# Side-chain swaps in a minibinder against pyridoxamine 5'-phosphate oxidase

Target, pyridoxamine 5'-phosphate oxidase from Burkholderiales: MMKTSGAASGMQVAPHGGSVHKWHERLTPMSKPIDLFKEIWHQAKREGTLKHRNAVCVSTVDADGYPNARFVDLKEAEDTGFVFCTHLGSGKAHDIARNPKAAITLWWEHVARQIRIKGLCEPLLPQEADAHWASRLRDAQIATVTFSQSCALDSLESLEGTYARAVAGFGEADIPRPDDWGGFRLRPEYIEFLEFKENRLHRRTAHAMVDGQWHQRFLQP

Starting design, a 63-residue minibinder: SKLNEMIFEYILEQAEEVKELYEKAKKSGSEEDFDYFERRLIALIVWVSYFKFRLENPRPEDQ

Predicted complex (target, then binder):
Amino acid sequence: MMKTSGAASGMQVAPHGGSVHKWHERLTPMSKPIDLFKEIWHQAKREGTLKHRNAVCVSTVDADGYPNARFVDLKEAEDTGFVFCTHLGSGKAHDIARNPKAAITLWWEHVARQIRIKGLCEPLLPQEADAHWASRLRDAQIATVTFSQSCALDSLESLEGTYARAVAGFGEADIPRPDDWGGFRLRPEYIEFLEFKENRLHRRTAHAMVDGQWHQRFLQP
Amino acid sequence: SKLNEMIFEYILEQAEEVKELYEKAKKSGSEEDFDYFERRLIALIVWVSYFKFRLENPRPEDQ
């Protein structure tokens, strides 16, 4: 006889934020919040133009305890967490080394969604960083290695010339990953989905990791 | 665990490289060399902090 996990919320939820019913947590696998995130991400890409990358706001904690926040490109969202790439000597990397607690916030207006994520950051392993580097377009790789030292430019017109010379210099050679380029994986402990409604009755669903299990909760708007 | 051993070995390799970058910066005295050393030192600190965190918070999947 199968044991129930009836000690969970006692709440039932319609899958797409319909009627407000709380769902009981069961021993059988439940949909993970990462699966809902991926569904919304696919919808956001399909129903709008994301010409600029999948920009998300990463918030870190500085040495004085202040939040630091900046946009990064979200590279991966999987069971293992949320991945972004950066230089490991950057301010965000220094913050994470001191305090791995971070948040990711995104806003997709065209699908009326905000998603808020909190968790712990860890660095990508070198082979993971290599894989993400290899997946970058070659012109992005060249730009990264060419302009990483904040070199002065004679003019904006010379920007294309500098890039063209770098392209010629590399030819068809592989461009190795810079030793100070890598990334982080935020392992989520909290994910909140907000769906904006024109009547201001916004739907908020929070997921928190407690003792290795995701627990779901509806929140007031 | 095998992953912890791999991370520790990577840390040791990075530490040797950072040491060499420090010696180079001292010899050259250039701001550029010191800036690069500092960026690589921060990267090393990221890895050391992560290794410490893993030792303090072992995961079941890490054998």

The site on the target combined helical residues (Ala93, His94, Ala97, Pro126), strand residues (Cys121 to Pro123, Phe184, Arg187) and loops carrying Leu88, Gly89, Pro100, Leu124, Leu125, Asp179 and Asp180. Much of it was nonpolar, with acidic groups at Glu122, Asp179 and Asp180. The starting binder laid its second helix across this surface, while its first helix touched the target's Leu125 and Pro126. All structures and changes in binding described here were computed, not measured.

## I7L + S49R

The first candidate, I7L + S49R, ranked far lower than the starting design. In the binder's first helix, Ile7 had rested against the target's Leu125, and leucine kept no lasting contact there. In the second helix, Arg49 lay against the target's Ala97, as serine had. The lost nonpolar contact or the bulky charge beside Ala97 could have been responsible, and neither swap was kept.

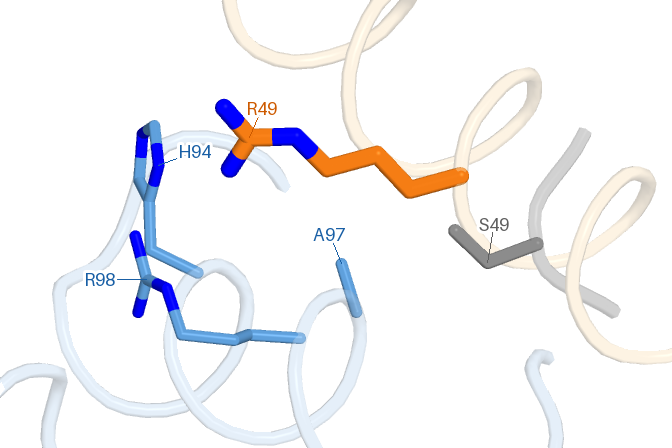
S49R beside the target's His94, Ala97 and Arg98, with the old side chain in gray, the new one in orange and target residues in blue. Each close-up shows one of several predicted models, with close polar atoms joined by dashes; the description keeps to bonds found in a majority of the models.

## E32D + I42V

E32D + I42V left the ranking essentially unchanged. Binder position 32 had no stable contact with either acid. Val42, one carbon smaller than isoleucine, still met the target's Gly89 and His94, so a shorter branched side chain seemed sufficient. A salt bridge also appeared between the binder's Glu61 and the target's Arg187, without evident benefit. The starting design was retained.

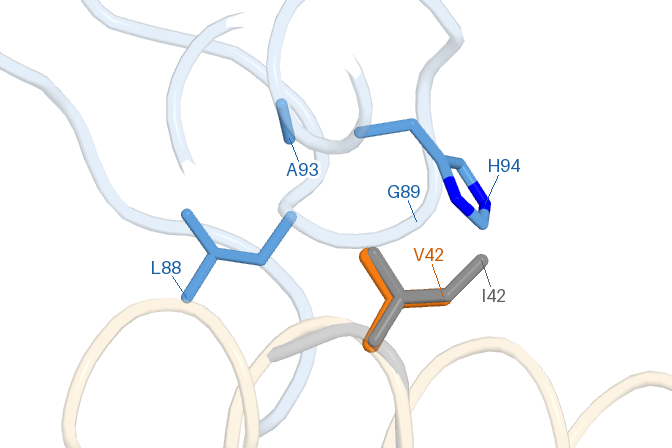
I42V with the target's Leu88, Gly89, Ala93 and His94.

## F53R

The calculation favored F53R. Late in the binder's second helix, Phe53 had leaned on the target's Leu120. Arginine instead lay against Pro100 and hydrogen-bonded to the backbone of the target's Cys121. Its hydrocarbon stem can cover a nonpolar surface while its tip donates hydrogen bonds, a combination that probably suited this spot better than a plain ring. This became the best design so far.

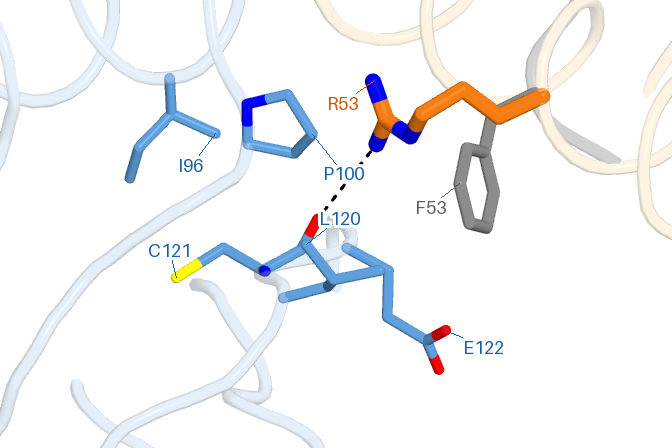
F53R among the target's Ile96, Pro100, Leu120, Cys121 and Glu122.

## W47Y

Adding W47Y made the design rank higher again. The binder's Trp47 had spread over the target's Pro123 through Pro126. Tyrosine kept Pro123, reached Leu88 and made a hydrogen bond to the Leu124 backbone, so an aromatic ring with a hydroxyl apparently fitted better than a broader one.

Other contacts shifted too. The binder's Ile7 settled against Leu125, and its Arg53 moved its hydrogen bond from the Cys121 backbone to that of Ala97. Binder residues Arg39 and Val46 drew away from the target's Gly89 and Ala97, respectively. The swap was carried forward.

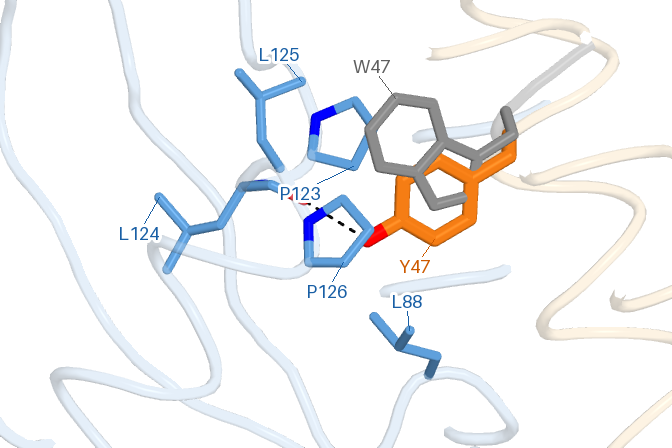
W47Y with the target's Leu88, Pro123, Leu124, Leu125 and Pro126.

## D35E + R53W

D35E + R53W was disfavored relative to the best design so far. Binder position 35 stayed clear of the target. Trp53 covered the target's Pro100 and Leu120 but gave up arginine's hydrogen bond to the Ala97 backbone, and the binder's Val46 lost touch with Ala93. Extra nonpolar contact apparently did not replace the polar one, although the swaps were not separated. Both were dropped.

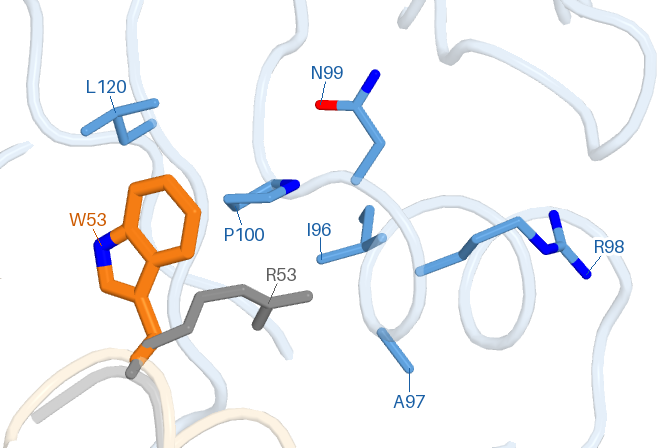
R53W beside the target's Ile96, Ala97, Arg98, Asn99, Pro100 and Leu120.

## S49N + R53M

The candidate with S49N + R53M ranked lower. The binder's Asn49 formed a hydrogen bond to the target's Ala97 backbone, but Met53 held neither of arginine's contacts, with Ala97 or Pro100. The binder's Val46 and Tyr47 also slipped off the target's Ala93 and Leu88, respectively. One new bond seemingly could not offset these losses, and the pair was discarded.

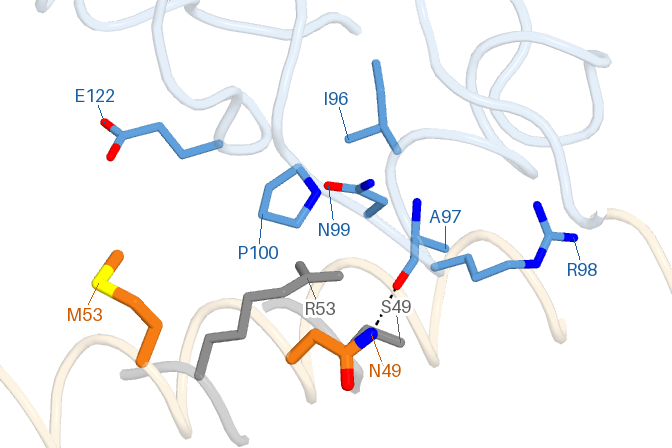
S49N + R53M with the target's Ile96, Ala97, Arg98, Asn99, Pro100 and Glu122.

## R39Q + R40N

R39Q + R40N was strongly disfavored by the calculation. These second-helix arginines had faced the target's acidic loop: Arg39 formed a salt bridge with Asp180 and a hydrogen bond to the Ser148 backbone, while Arg40 paired with Asp179. The shorter, neutral amides only grazed the target. Losing charge and reach was the likely cause, though each arginine's share was unknown. Both arginines stayed.

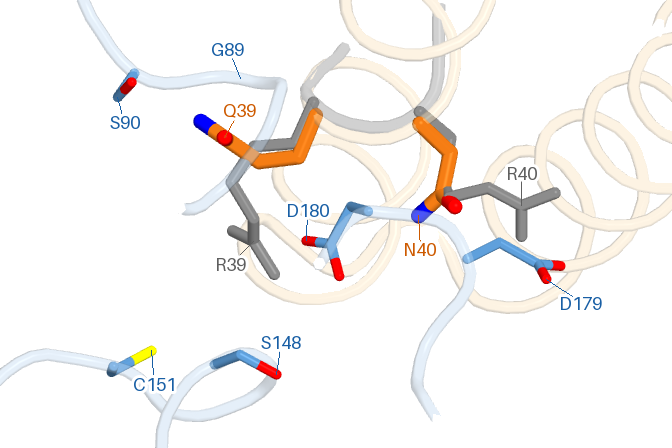
R39Q + R40N near the target's Gly89, Ser90, Ser148, Cys151, Asp179 and Asp180.

## Y47R + Y50F

With Y47R + Y50F, the design ranked much lower. No reliable bound arrangement emerged, so the new contacts could not be read. The binder's two tyrosines had both lain against the target's Pro123, with Tyr47 hydrogen-bonded to the Leu124 backbone and Tyr50 to Glu122. The swaps put a charge on a largely nonpolar patch and removed a hydroxyl, either of which might have mattered. Neither was adopted.

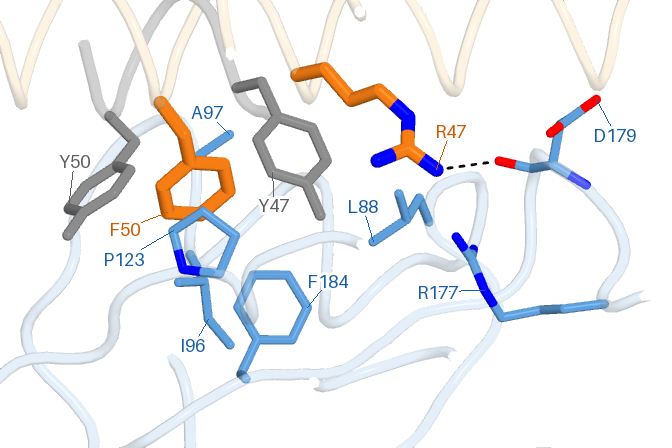
Y47R + Y50F with the target's Leu88, Ile96, Ala97, Pro123, Arg177, Asp179 and Phe184.

## I7R + R39T

I7R + R39T ranked far below the best design so far. Here too the binder's placement was uncertain. Its Ile7 had covered the target's Leu125, a poor partner for a charged group, and threonine could not reproduce Arg39's salt bridge to the target's Asp180. Both positions had changed in earlier unfavorable pairs, but neither had been tested alone. The candidate was set aside.

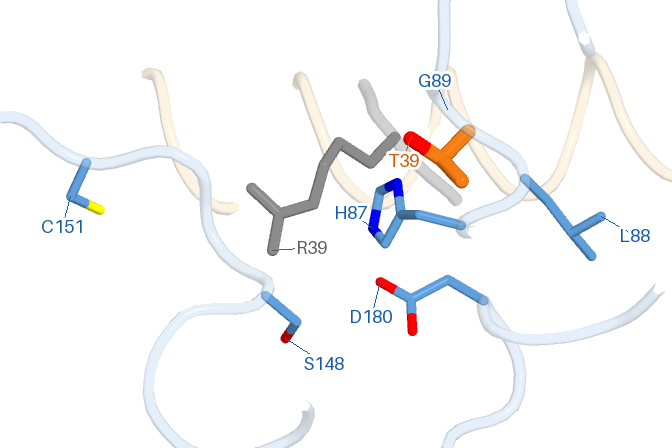
R39T near the target's His87, Leu88, Gly89, Ser148, Cys151 and Asp180.

## I45D + K52E

I45D + K52E was favored by the calculation. Binder position 45 only brushed the target's Ala97, before and after, and position 52 had no persistent contact with either side chain. The contacts did not explain the gain. The pair made the second helix more acidic, which might have altered longer-range electrostatics, and both swaps were kept.

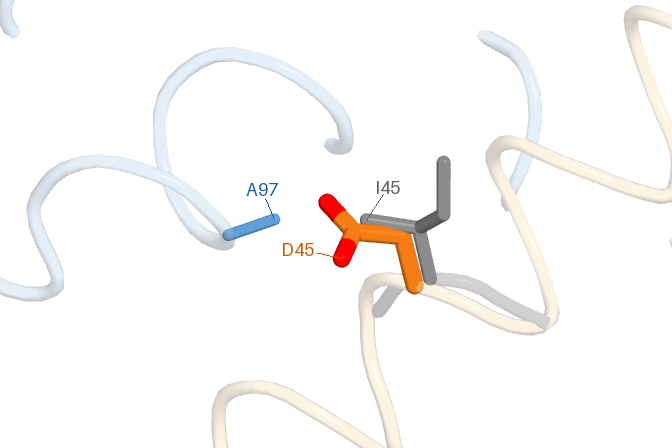
I45D beside the target's Ala97.

## R53A + E61D

The calculation disfavored R53A + E61D. The binder's Ala53 was too short to keep arginine's contact with the target's Pro100 or its hydrogen bond to Ala97. In the binder's tail, Asp61 lost the faint contact that glutamate had made with the target's Arg187. Removing Arg53 was the likelier cause, consistent with the other swaps there. The best design so far stood.

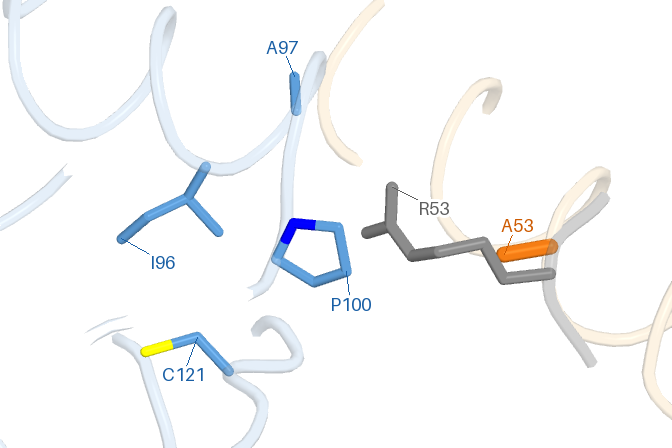
R53A with the target's Ile96, Ala97, Pro100 and Cys121.

## E17Q + A43K

E17Q + A43K ranked higher. Glu17, in the binder's first helix, had held a negative charge near the target's Asp179, whereas neutral glutamine just skimmed it. In the second helix, Lys43 preserved alanine's contact with the target's Leu88 and added a hydrogen bond to the Asp179 backbone. The binder's Arg39 also regained contact with Gly89. Both swaps plausibly suited the acidic loop, one removing repulsion and the other adding a positive donor, and they went forward together.

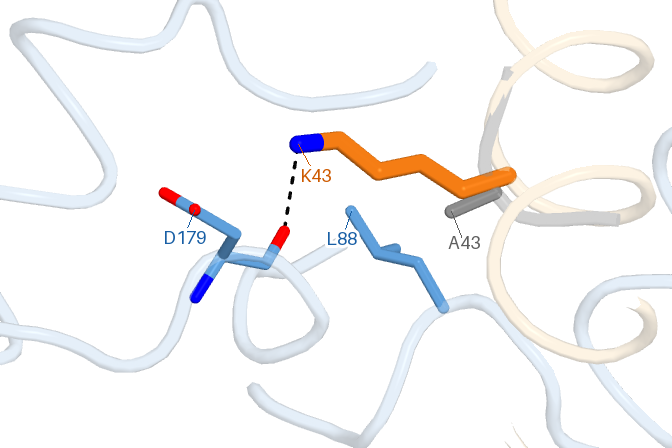
A43K with the target's Leu88 and Asp179.

## R59P

R59P ranked about level with the best design so far. In the binder's tail, Arg59 had formed a salt bridge with the target's Glu122 while lying against the like-charged Arg187. Proline made no lasting contact, and the binder's Glu61 lost its salt bridge to Arg187. Attraction and repulsion may have roughly canceled, or these tail contacts may have counted for little. Arginine was retained.

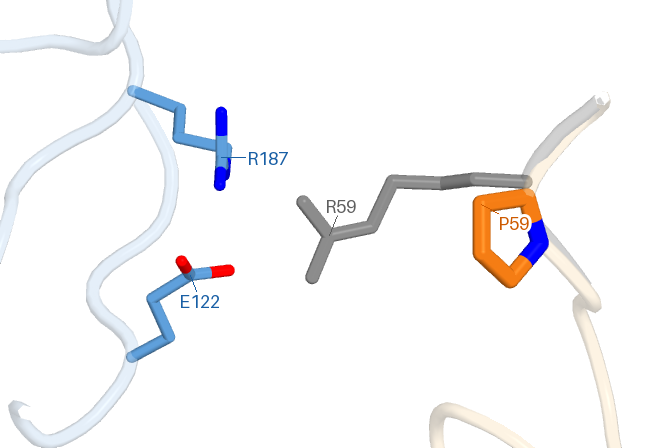
R59P near the target's Glu122 and Arg187.

## S49A

The calculation showed no clear preference for or against S49A. The binder's Ala49 still touched the target's Ala97 but lacked the hydrogen bond that serine by then made to its backbone. The bridge from the binder's Glu61 to the target's Arg187 also disappeared. The hydroxyl thus seemed dispensable, and small size perhaps mattered more. The swap was not kept.

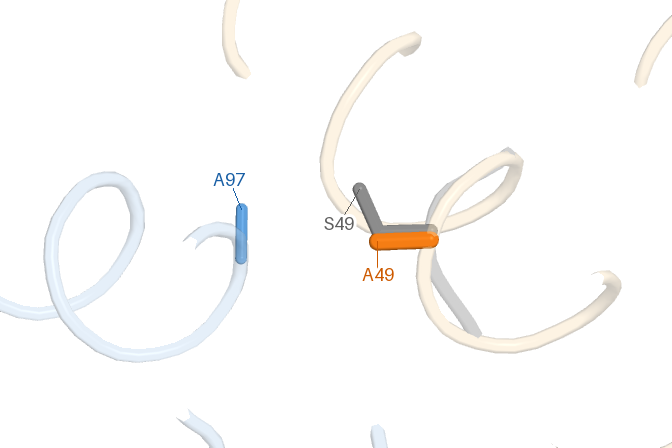
S49A against the target's Ala97.

## Y47A + Y50Q

The Y47A + Y50Q candidate ranked far lower. It yielded no trustworthy docked structure. The swaps removed both binder rings from the target's Pro123, along with Tyr47's hydrogen bond to the Leu124 backbone. Prolines stack well against aromatic rings, and alanine and glutamine probably could not supply that surface. Both tyrosines remained.

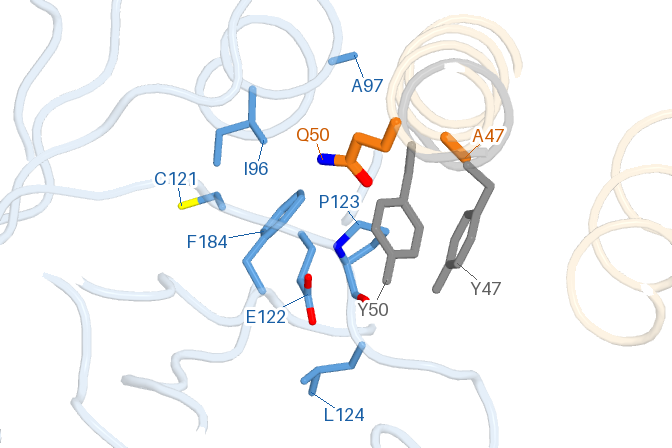
Y47A + Y50Q, laid onto the earlier design's pose, with the target's Ile96, Ala97, Cys121, Glu122, Pro123, Leu124 and Phe184.

## Y50W + R59K

Y50W + R59K made little difference to the ranking. The binder's Trp50 kept tyrosine's contacts with the target's Glu122 and Pro123, hydrogen-bonded to Glu122 and extended to Leu125. However, Lys59 lost the Glu122 salt bridge while remaining near the target's positive Arg187. The binder's Ile7 also left Leu125, and its Glu61 no longer paired with Arg187. Gains and losses may have balanced, and the pair was not adopted.

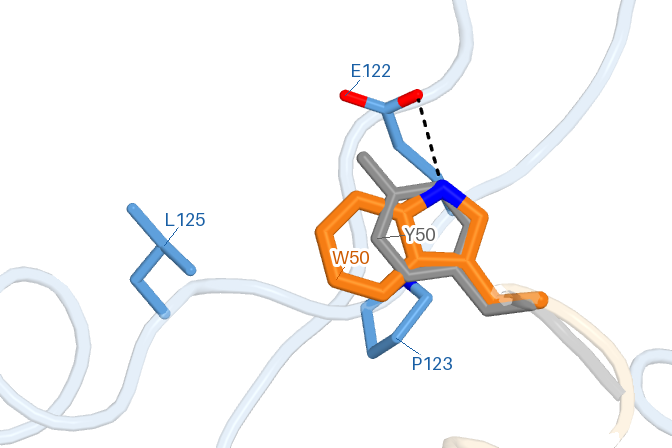
Y50W with the target's Glu122, Pro123 and Leu125.

## The resulting design

The best design overall carried E17Q + A43K + I45D + W47Y + K52E + F53R. It ranked far higher than the starting design, and its interface was predicted with confidence.

Final sequence: SKLNEMIFEYILEQAEQVKELYEKAKKSGSEEDFDYFERRLIKLDVYVSYFERRLENPRPEDQ

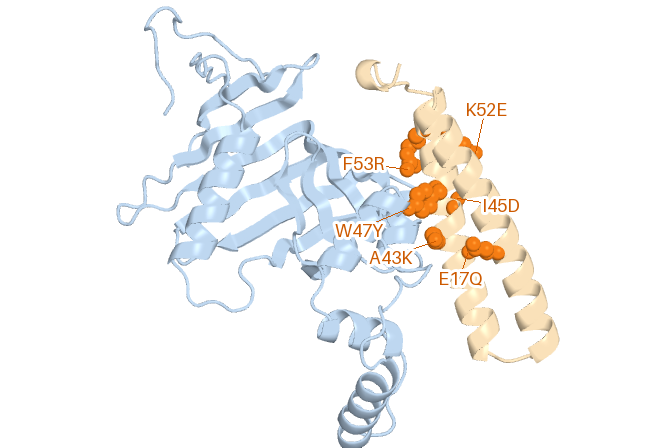
The whole final complex, with the target in pale blue, the binder in pale orange and side chains that differ from the start as orange spheres.

## What this target wants from a binder

The predictions favored an interface carried by the binder's second helix. At the target's acidic Asp179 and Asp180, they favored long, positive side chains (Arg39, Arg40 and Lys43) with a neutral residue at binder position 17, although these were tested only in pairs.

Around the target's Pro123, they favored aromatic rings. Tyrosine, which bonded to the Leu124 backbone, was preferred to tryptophan at binder position 47, while either seemed acceptable at 50. At 53 they favored arginine, which combined contact with the target's Pro100 and a backbone hydrogen bond.

Nonpolar contacts completed the modelled interface. The binder's Ile42 (or valine) met Gly89 and His94, its untested Val46 met Ala93, Pro123 and Phe184, and its Leu3 and Ile7 covered Leu125. Serine or alanine served at binder position 49, and the tail's salt bridges appeared optional. The acidic pair at 45 and 52 was favored for reasons that remained unclear.

The calculations argued against neutralizing the arginines facing the acidic loop, stripping the rings from Pro123 or replacing Arg53. Less certainly, they also argued against changing Ile7 or enlarging the binder residue at position 49.